# A nanobody against an archaeal MoaD/ThiS family protein

The target is a MoaD/ThiS family protein from Archaea.

Target sequence: MLAKEDLSLRVKVRVFARLRELLKNREIEVEMGDGATVKDLLSILVEKYGEELREYLFLKDGSLKDHFVIYINGVSLNEAGGVHGILRNGDIVAILPPISGG

Starting nanobody, numbered sequentially: QVQLVESGGGLVQAEGSLRLSCLVSGDVGYIFSMGWYRQAPGKQREFVARIIGSNFIQYADSVRGRFTISKDNSKKTLYLQMGSLQPEDTAVYYCRLLSDGEYWGQGTQVTVSS

Folding the sequences together gives this model.
């Protein structure tokens, strides 16, 4: 049986501040399979950009640090279902830095 | 405390099949990725297959269509079903887990004779 590799979703990720330096880009495009979540998207980014990105975004227990603001098509992550929210083709995910002074 | 133990390697004739298993033990946090890598003598370790997040699967071009990666979360086990094996697939196969850090098993030998 052939392994399933279904890349039916294309999502744009917009990054700011230090993340632009880490990704060396202000926007990247990620291809994913049906049913992919925000957490899956972030996991793809961690695989691509390594431990520095993981430590920047996540606590040691794997939870996303609370002070980042993530938007999906302009809607905050919490209102969009959190990291388990399902992504759709054409979604734009913006990862904003923490509010300064934090 | 986190340990990865591979099994299922061995000697097989060309065009044969093997199924590798990787048992994860210990208290792991969120798993960002689980995958298989391999290293043939005199070569650099190379990516074979991985599952990122819950269901995003990637394969190296050299194994696409022949190998199938899967996992069983209840058994904390990652699998690699290898079919149509060729001598070029001969290598030590390593399990990799990316969670609160990067973890590797000690590897299992796969030898494909012609």
């Amino acid at each position: 049986m052939l392994a399933k590799e279904d890349l039916s979703l294309r999502v744009k990720v917009r990054v700011f501040a230090r993340l632009r330096e880490l990704l060396k880009n202000r926007e990247i495009e990620v291809e994913m399979g049906d049913g992919a979540t925000v957490k899956d998207l972030l996991s793809i980014l961690v695989e691509k950009y390594g431990e520095e990105l993981r430590e920047y975004l996540f606590l040691k227990d794997g939870s996303l640090k609370d002070h980042f603001v993530i938007y999906i098509n302009g809607v905050s992550l919490n209102e969009a279902g959190g990291v388990h929210g399902i992504l759709r083709n054409g979604d734009i995910v913006a990862i904003l830095p923490p509010i300064s002074g934090g | 405390q986190v340990q990865l133990v591979e099994s299922g390697g061995g000697l097989v004739q060309a065009e044969g099949s093997l199924r590798l298993s990787c048992l994860v033990s210990g208290d792991v946090g969120y798993i960002f990725s689980m995958g298989w890598y391999r290293q043939a003598p005199g070569k650099q370790r190379e990516f074979v297959a991985r599952i990122i997040g819950s269901n995003f699967i990637q394969y190296a071009d050299s194994v696409r269509g022949r190998f199938t990666i899967s996992k069983d979360n209840s058994k904390k086990t990652l699998y690699l079903q290898m079919g149509s094996l060729q001598p070029e697939d001969t290598a030590v196969y390593y399990c990799r887990l990316l969670s609160d850090g990067e973890y590797w098993g000690q590897g299992t030998q796969v030898t494909v004779s012609s």

Every structure and binding outcome here comes from computation rather than experiment.

## CDR2 beside target D40, and CDR1

Trial 1 is S54→E in CDR2, where the serine makes two hydrogen bonds to target D40, one involving the backbone. With this mutation, the binder is predicted to bind worse. Only the backbone bond survives, although binder D100 gains contact with target K60. Trading a hydrogen bond for a negative charge near an aspartate probably explains the loss.

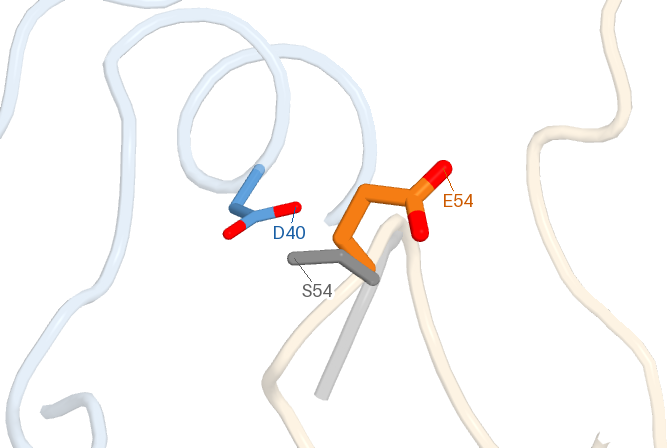
S54→E beside target D40, with the old side chain in gray, the new one in orange and the target in blue. The close-ups each come from a single predicted structure, whose polar contacts are dashed; the discussion ignores those that don't recur across predictions.

Trial 2 applies F32→W + S54→E + F56→T to the starting design. Binder F32 rests against target S43, V46, R54 and F58, S54 bonds to D40, and F56 lies on L7, M32 and I44. For predicted binding, the combination is highly beneficial, and it becomes the working design.

The pose shifts, and W32 adds target L42 and G62 to the old contacts. E54 hydrogen-bonds to target T37 and H84, leans on K39 and keeps its backbone bond to D40, despite their like charges. T56 trades the hydrophobic patch for hydrogen bonds to D40. Binder N55 also bonds to D40 and the G35 backbone, while Y30 reaches target D61. The shift may give the glutamate partners it lacked alone, but this trial cannot divide the credit.

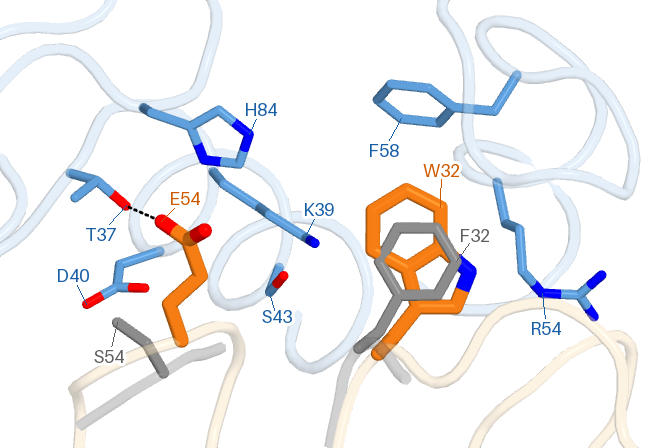
F32→W and S54→E among target T37, K39, D40, S43, R54, F58 and H84.

Trial 3 is V28→I, at a CDR1 position with no lasting target contact. Adding it should make binding essentially no different, and V28 stays. Isoleucine makes no lasting contact either, so its extra carbon apparently has nothing to rest on.

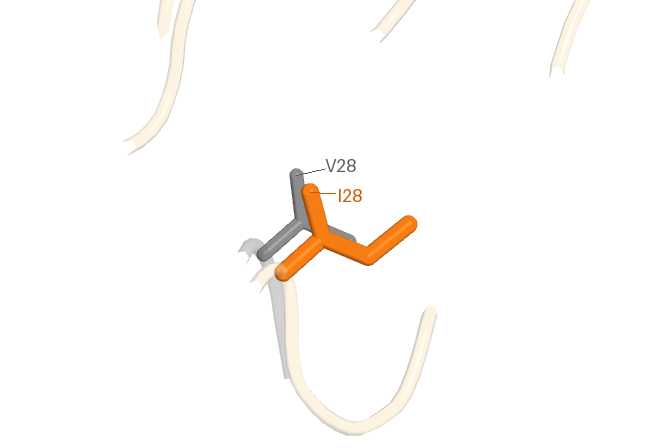
V28→I, with no target residue near enough to be drawn.

## The patch around target V46 and F58

Trial 4 is W32→Y, replacing the ring that touches target L42, S43, V46, R54, F58 and G62. I'd call it a predicted loser for binding. Tyrosine keeps the other contacts but misses L42 and G62, suggesting that a single ring covers too little of this patch.

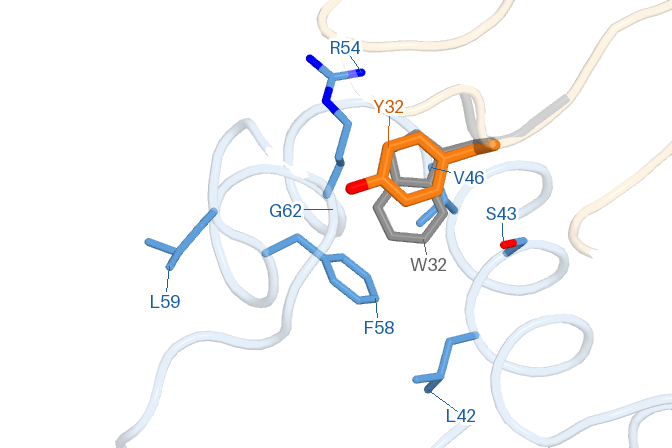
W32→Y amid target L42, S43, V46, R54, F58 and G62.

Trial 5, W32→F, puts the original residue back on that same patch. If this mutation is made, the binder is expected to bind worse. Phenylalanine picks up target K39 but also misses L42 and G62, and binder Y30 loses target D61. This reversion isolates tryptophan's contribution to the working design, which likely comes from its broader ring system.

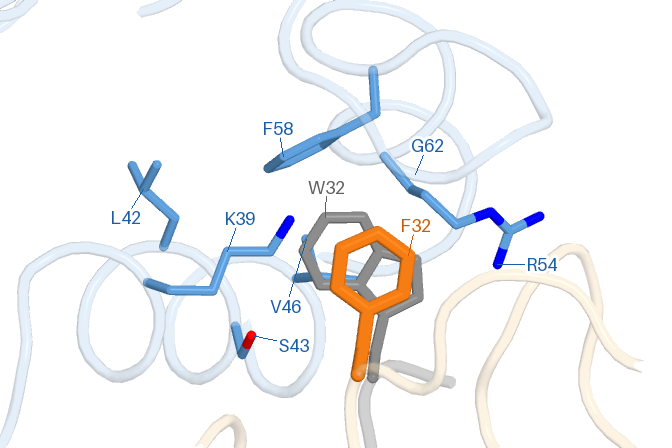
W32→F with target K39, L42, S43, V46, R54, F58 and G62.

Trial 6 is W32→E, again replacing the ring seated against target L42, V46 and F58. For modelled binding, it is severely detrimental. No reliable pose emerges, so there are no new contacts to read. Target R54 might seem to invite an acid, but glutamate presumably fits poorly among the nonpolar side chains. W32 stays.

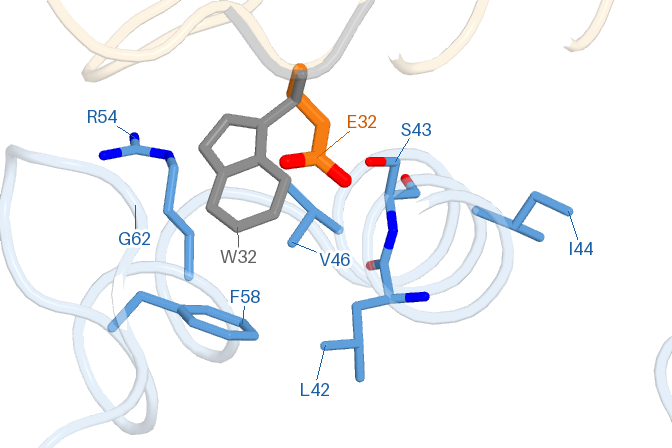
W32→E laid onto the earlier pose, near target L42, V46, R54 and F58.

## Around the rim of the CDR loops

Trial 7 is G53→K + S99→Y. Binder G53 only grazes target D40 and S43, and S99 brushes target R54. Adding the pair should make binding much weaker. The complex has no dependable pose. Either larger side chain could crowd a place suited to a small one, but neither is tested alone.

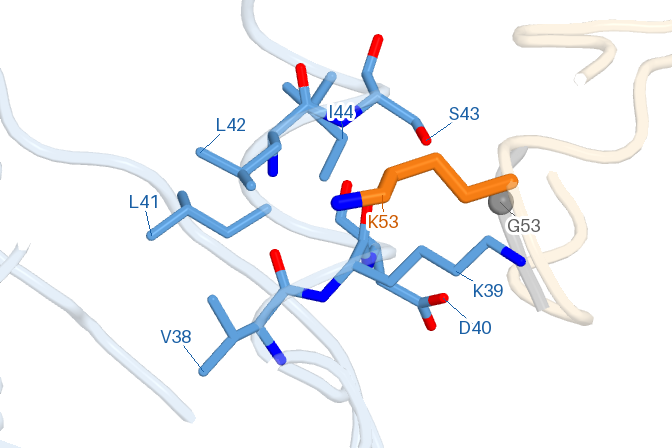
G53→K laid onto the earlier pose, beside target K39, D40 and S43.

Trial 8 is W32→N + N55→K, changing both the ring on the V46 patch and the asparagine bonded to target G35 and D40. I'd call this a heavy loser for predicted binding. The binder adopts a different pose, with N32 against target E31 and hydrogen-bonded to its backbone, and K55 without a stable partner. Losing the large ring could be enough, given the earlier trials, though lysine may contribute.

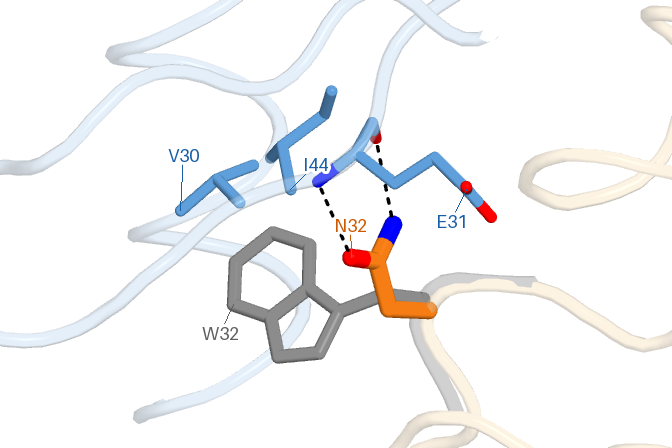
W32→N with the old binder laid onto the new pose, near target V30, E31 and I44.

Trial 9 is G29→N, at a CDR1 glycine that makes no consistent target contact. With this mutation, the binder is predicted to bind better, and N29 joins the working design. It only skims target K60 and D61, which hardly explains the gain. Replacing glycine may steady the loop.

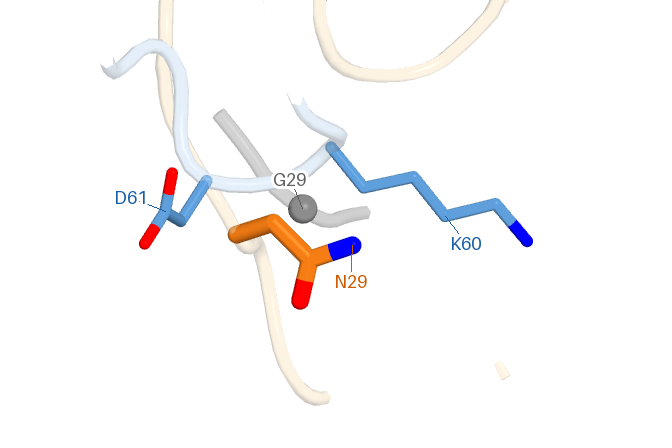
G29→N beside target K60 and D61.

Trial 10 is W32→Y + N55→T + T56→L. Binder W32 covers its patch and now also has a backbone hydrogen bond to target S43. N55 bonds to target G35 and D40, and T56 both bonds to and rests on D40. For computed binding, the set is strongly detrimental. No trustworthy pose results. Tyrosine was already unfavorable alone, and leucine cannot hydrogen-bond through its side chain as threonine can, so several losses may compound.

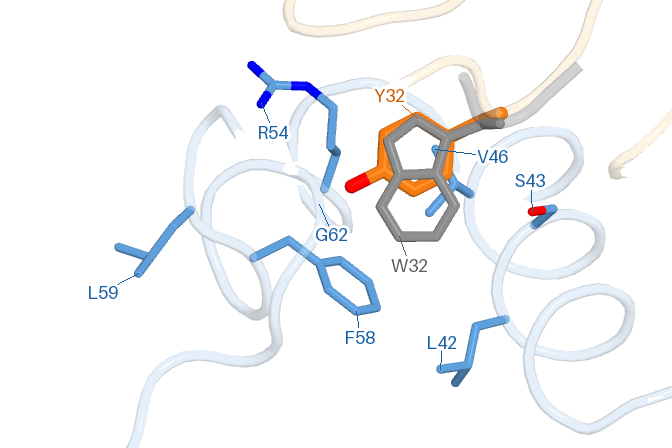
W32→Y near target L42, S43, V46, R54 and F58.

## Target E47 and the K39–G62 surface

Trial 11 is R50→Q, replacing a CDR2 arginine that forms a salt bridge with target E47. Adding it should make binding far weaker. Glutamine scarcely reaches E47, and binder E54 loses its packing against target H84. The shorter, neutral side chain probably cannot stand in for the charge pair.

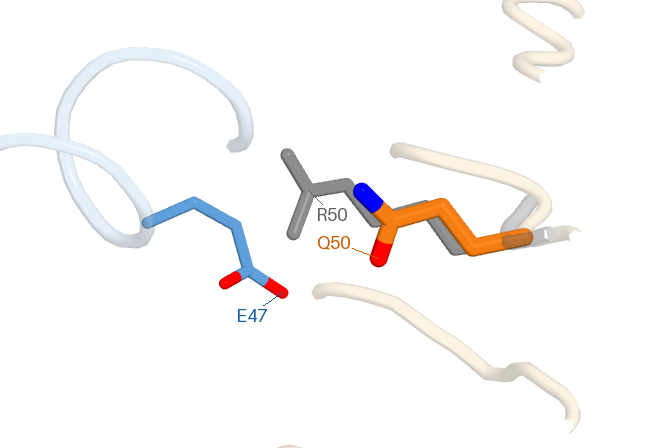
R50→Q opposite target E47.

Trial 12 is Y30→W + Y59→R. Binder Y30 lies against target K39, D61 and G62, while Y59 has no regular target contact. I'd call the pair a predicted winner for binding, and both mutations enter the working design. W30 touches the same residues, R59 stays clear of the target, and binder E54 gains packing on target T37. The wider ring may cover its surface better, or arginine's charge may suit the acidic target face. The two effects are not separated.

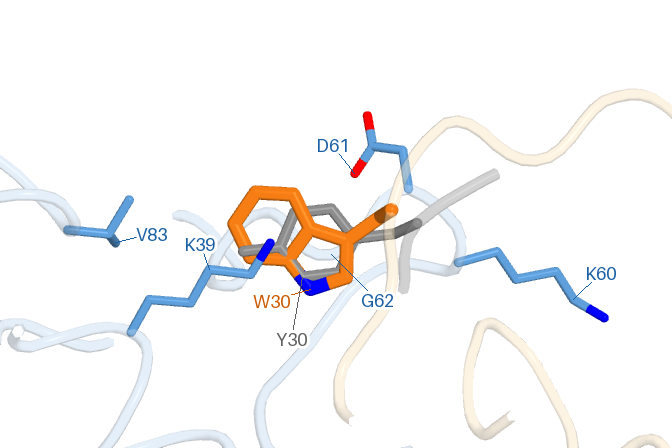
Y30→W with target K39, K60, D61, G62 and V83.

Trial 13 is R96→N in CDR3, where the arginine makes the other salt bridge to target E47. If this mutation is made, the binder is expected to bind much worse. Asparagine holds no contact with the target, likely because it lacks both reach and charge. R50 alone does not appear to compensate.

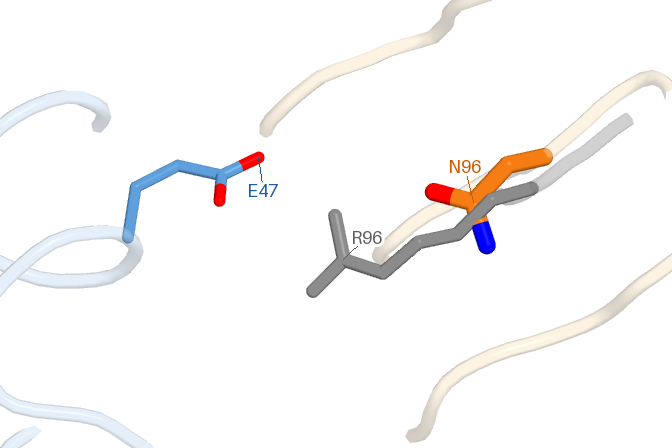
R96→N opposite target E47.

Trial 14 is S33→G, removing a CDR1 side chain from a residue that touches and hydrogen-bonds to target E47. For predicted binding, it is detrimental. Glycine loses both interactions. Binder W32 regains target G62, and the binder's framework residues F47 and D61 meet target L2 and M1, respectively. These additions apparently do not repay the loss at E47.

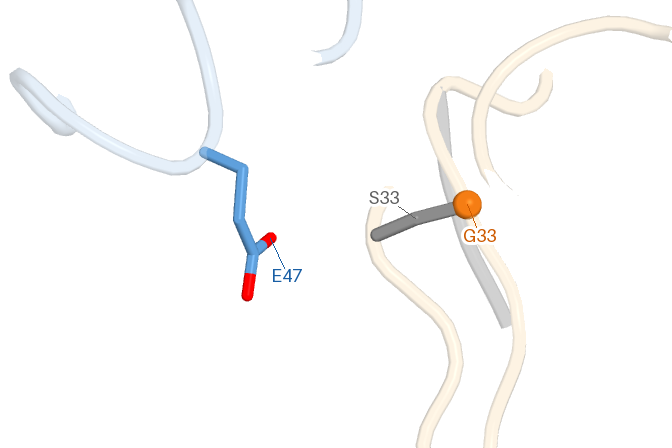
S33→G beside target E47.

Trial 15 is L98→F + S99→H in CDR3. Binder L98 rests on target E47, and S99 lightly touches target R54. Adding the pair should make binding far weaker. F98 lies on target V46 instead, and H99 finds no lasting partner. The framework again meets target M1 and L2, while binder I31 loses its backbone bond to target K39 and E54 loses its packing on T37. The bulkier rings may nudge the binder out of position, though the blame cannot be assigned to either.

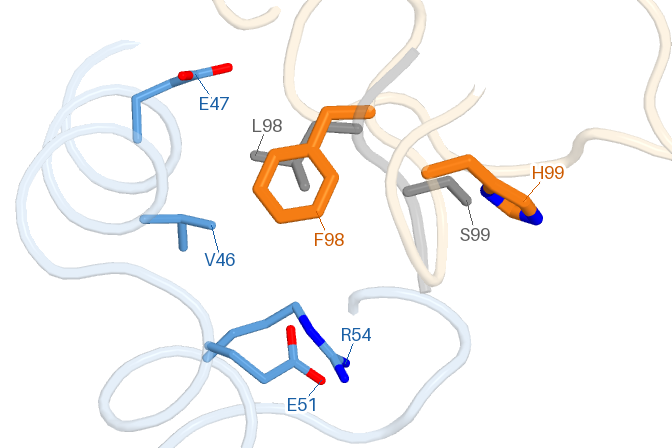
L98→F + S99→H near target V46, E47, E51 and R54.

Trial 16 is R50→W, again replacing an arginine paired with target E47. I'd call it a major loser for modelled binding. Tryptophan lies against E47 without a salt bridge. Binder W32 picks up target G62 and binder D61 bonds to the target M1 backbone. However, the I31 and T56 backbone bonds to target K39 and D40 disappear, as does E54's packing on T37. Together with the glutamine result, this suggests that position 50 needs positive charge and that contact alone is insufficient.

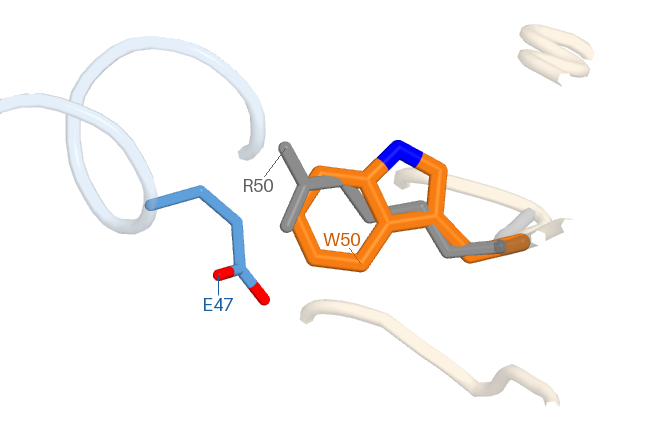
R50→W opposite target E47.

## The whole interface

The best design overall comes from trial 12 and carries G29→N + Y30→W + F32→W + S54→E + F56→T + Y59→R. Its interface is modelled with confidence, and it is predicted to bind far better than the starting nanobody.

Final sequence: QVQLVESGGGLVQAEGSLRLSCLVSGDVNWIWSMGWYRQAPGKQREFVARIIGENTIQRADSVRGRFTISKDNSKKTLYLQMGSLQPEDTAVYYCRLLSDGEYWGQGTQVTVSS

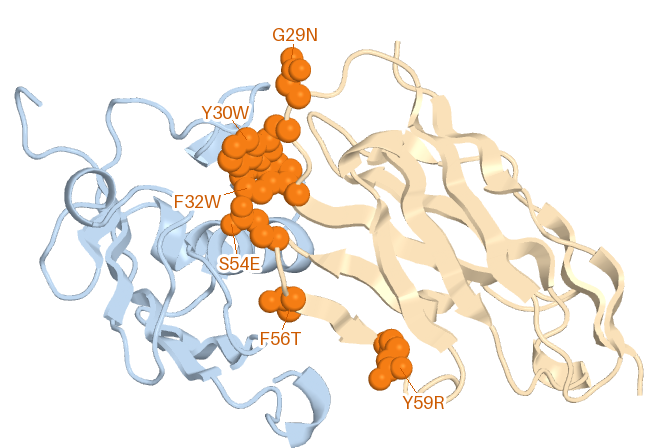
The whole final complex, with the target in pale blue, the binder in pale orange and side chains that differ from the start as orange spheres.

## What the target wants from a binder

The predictions favor surrounding target E47 with binder R50 and R96 for salt bridges, S33 for a hydrogen bond and L98 for packing. On the patch formed by target L42, S43, V46, R54 and F58, they favor tryptophan at binder position 32 over either smaller aromatic tried.

Along target G35, T37, D40 and H84, the preferred design uses the polar CDR2 run E54, N55 and T56. E54 is supported only alongside W32 and T56, since it is unfavorable alone. Binder N29 helps for unclear reasons, and W30, on target K39, D61 and G62, is supported only together with R59. Position 28 tolerates valine or isoleucine.

The predictions argue against neutralizing either arginine at E47, removing the S33 side chain, or putting a smaller or acidic residue at binder position 32. Enlarging binder G53, L98 or S99 also looks risky, although that evidence comes only from paired mutations.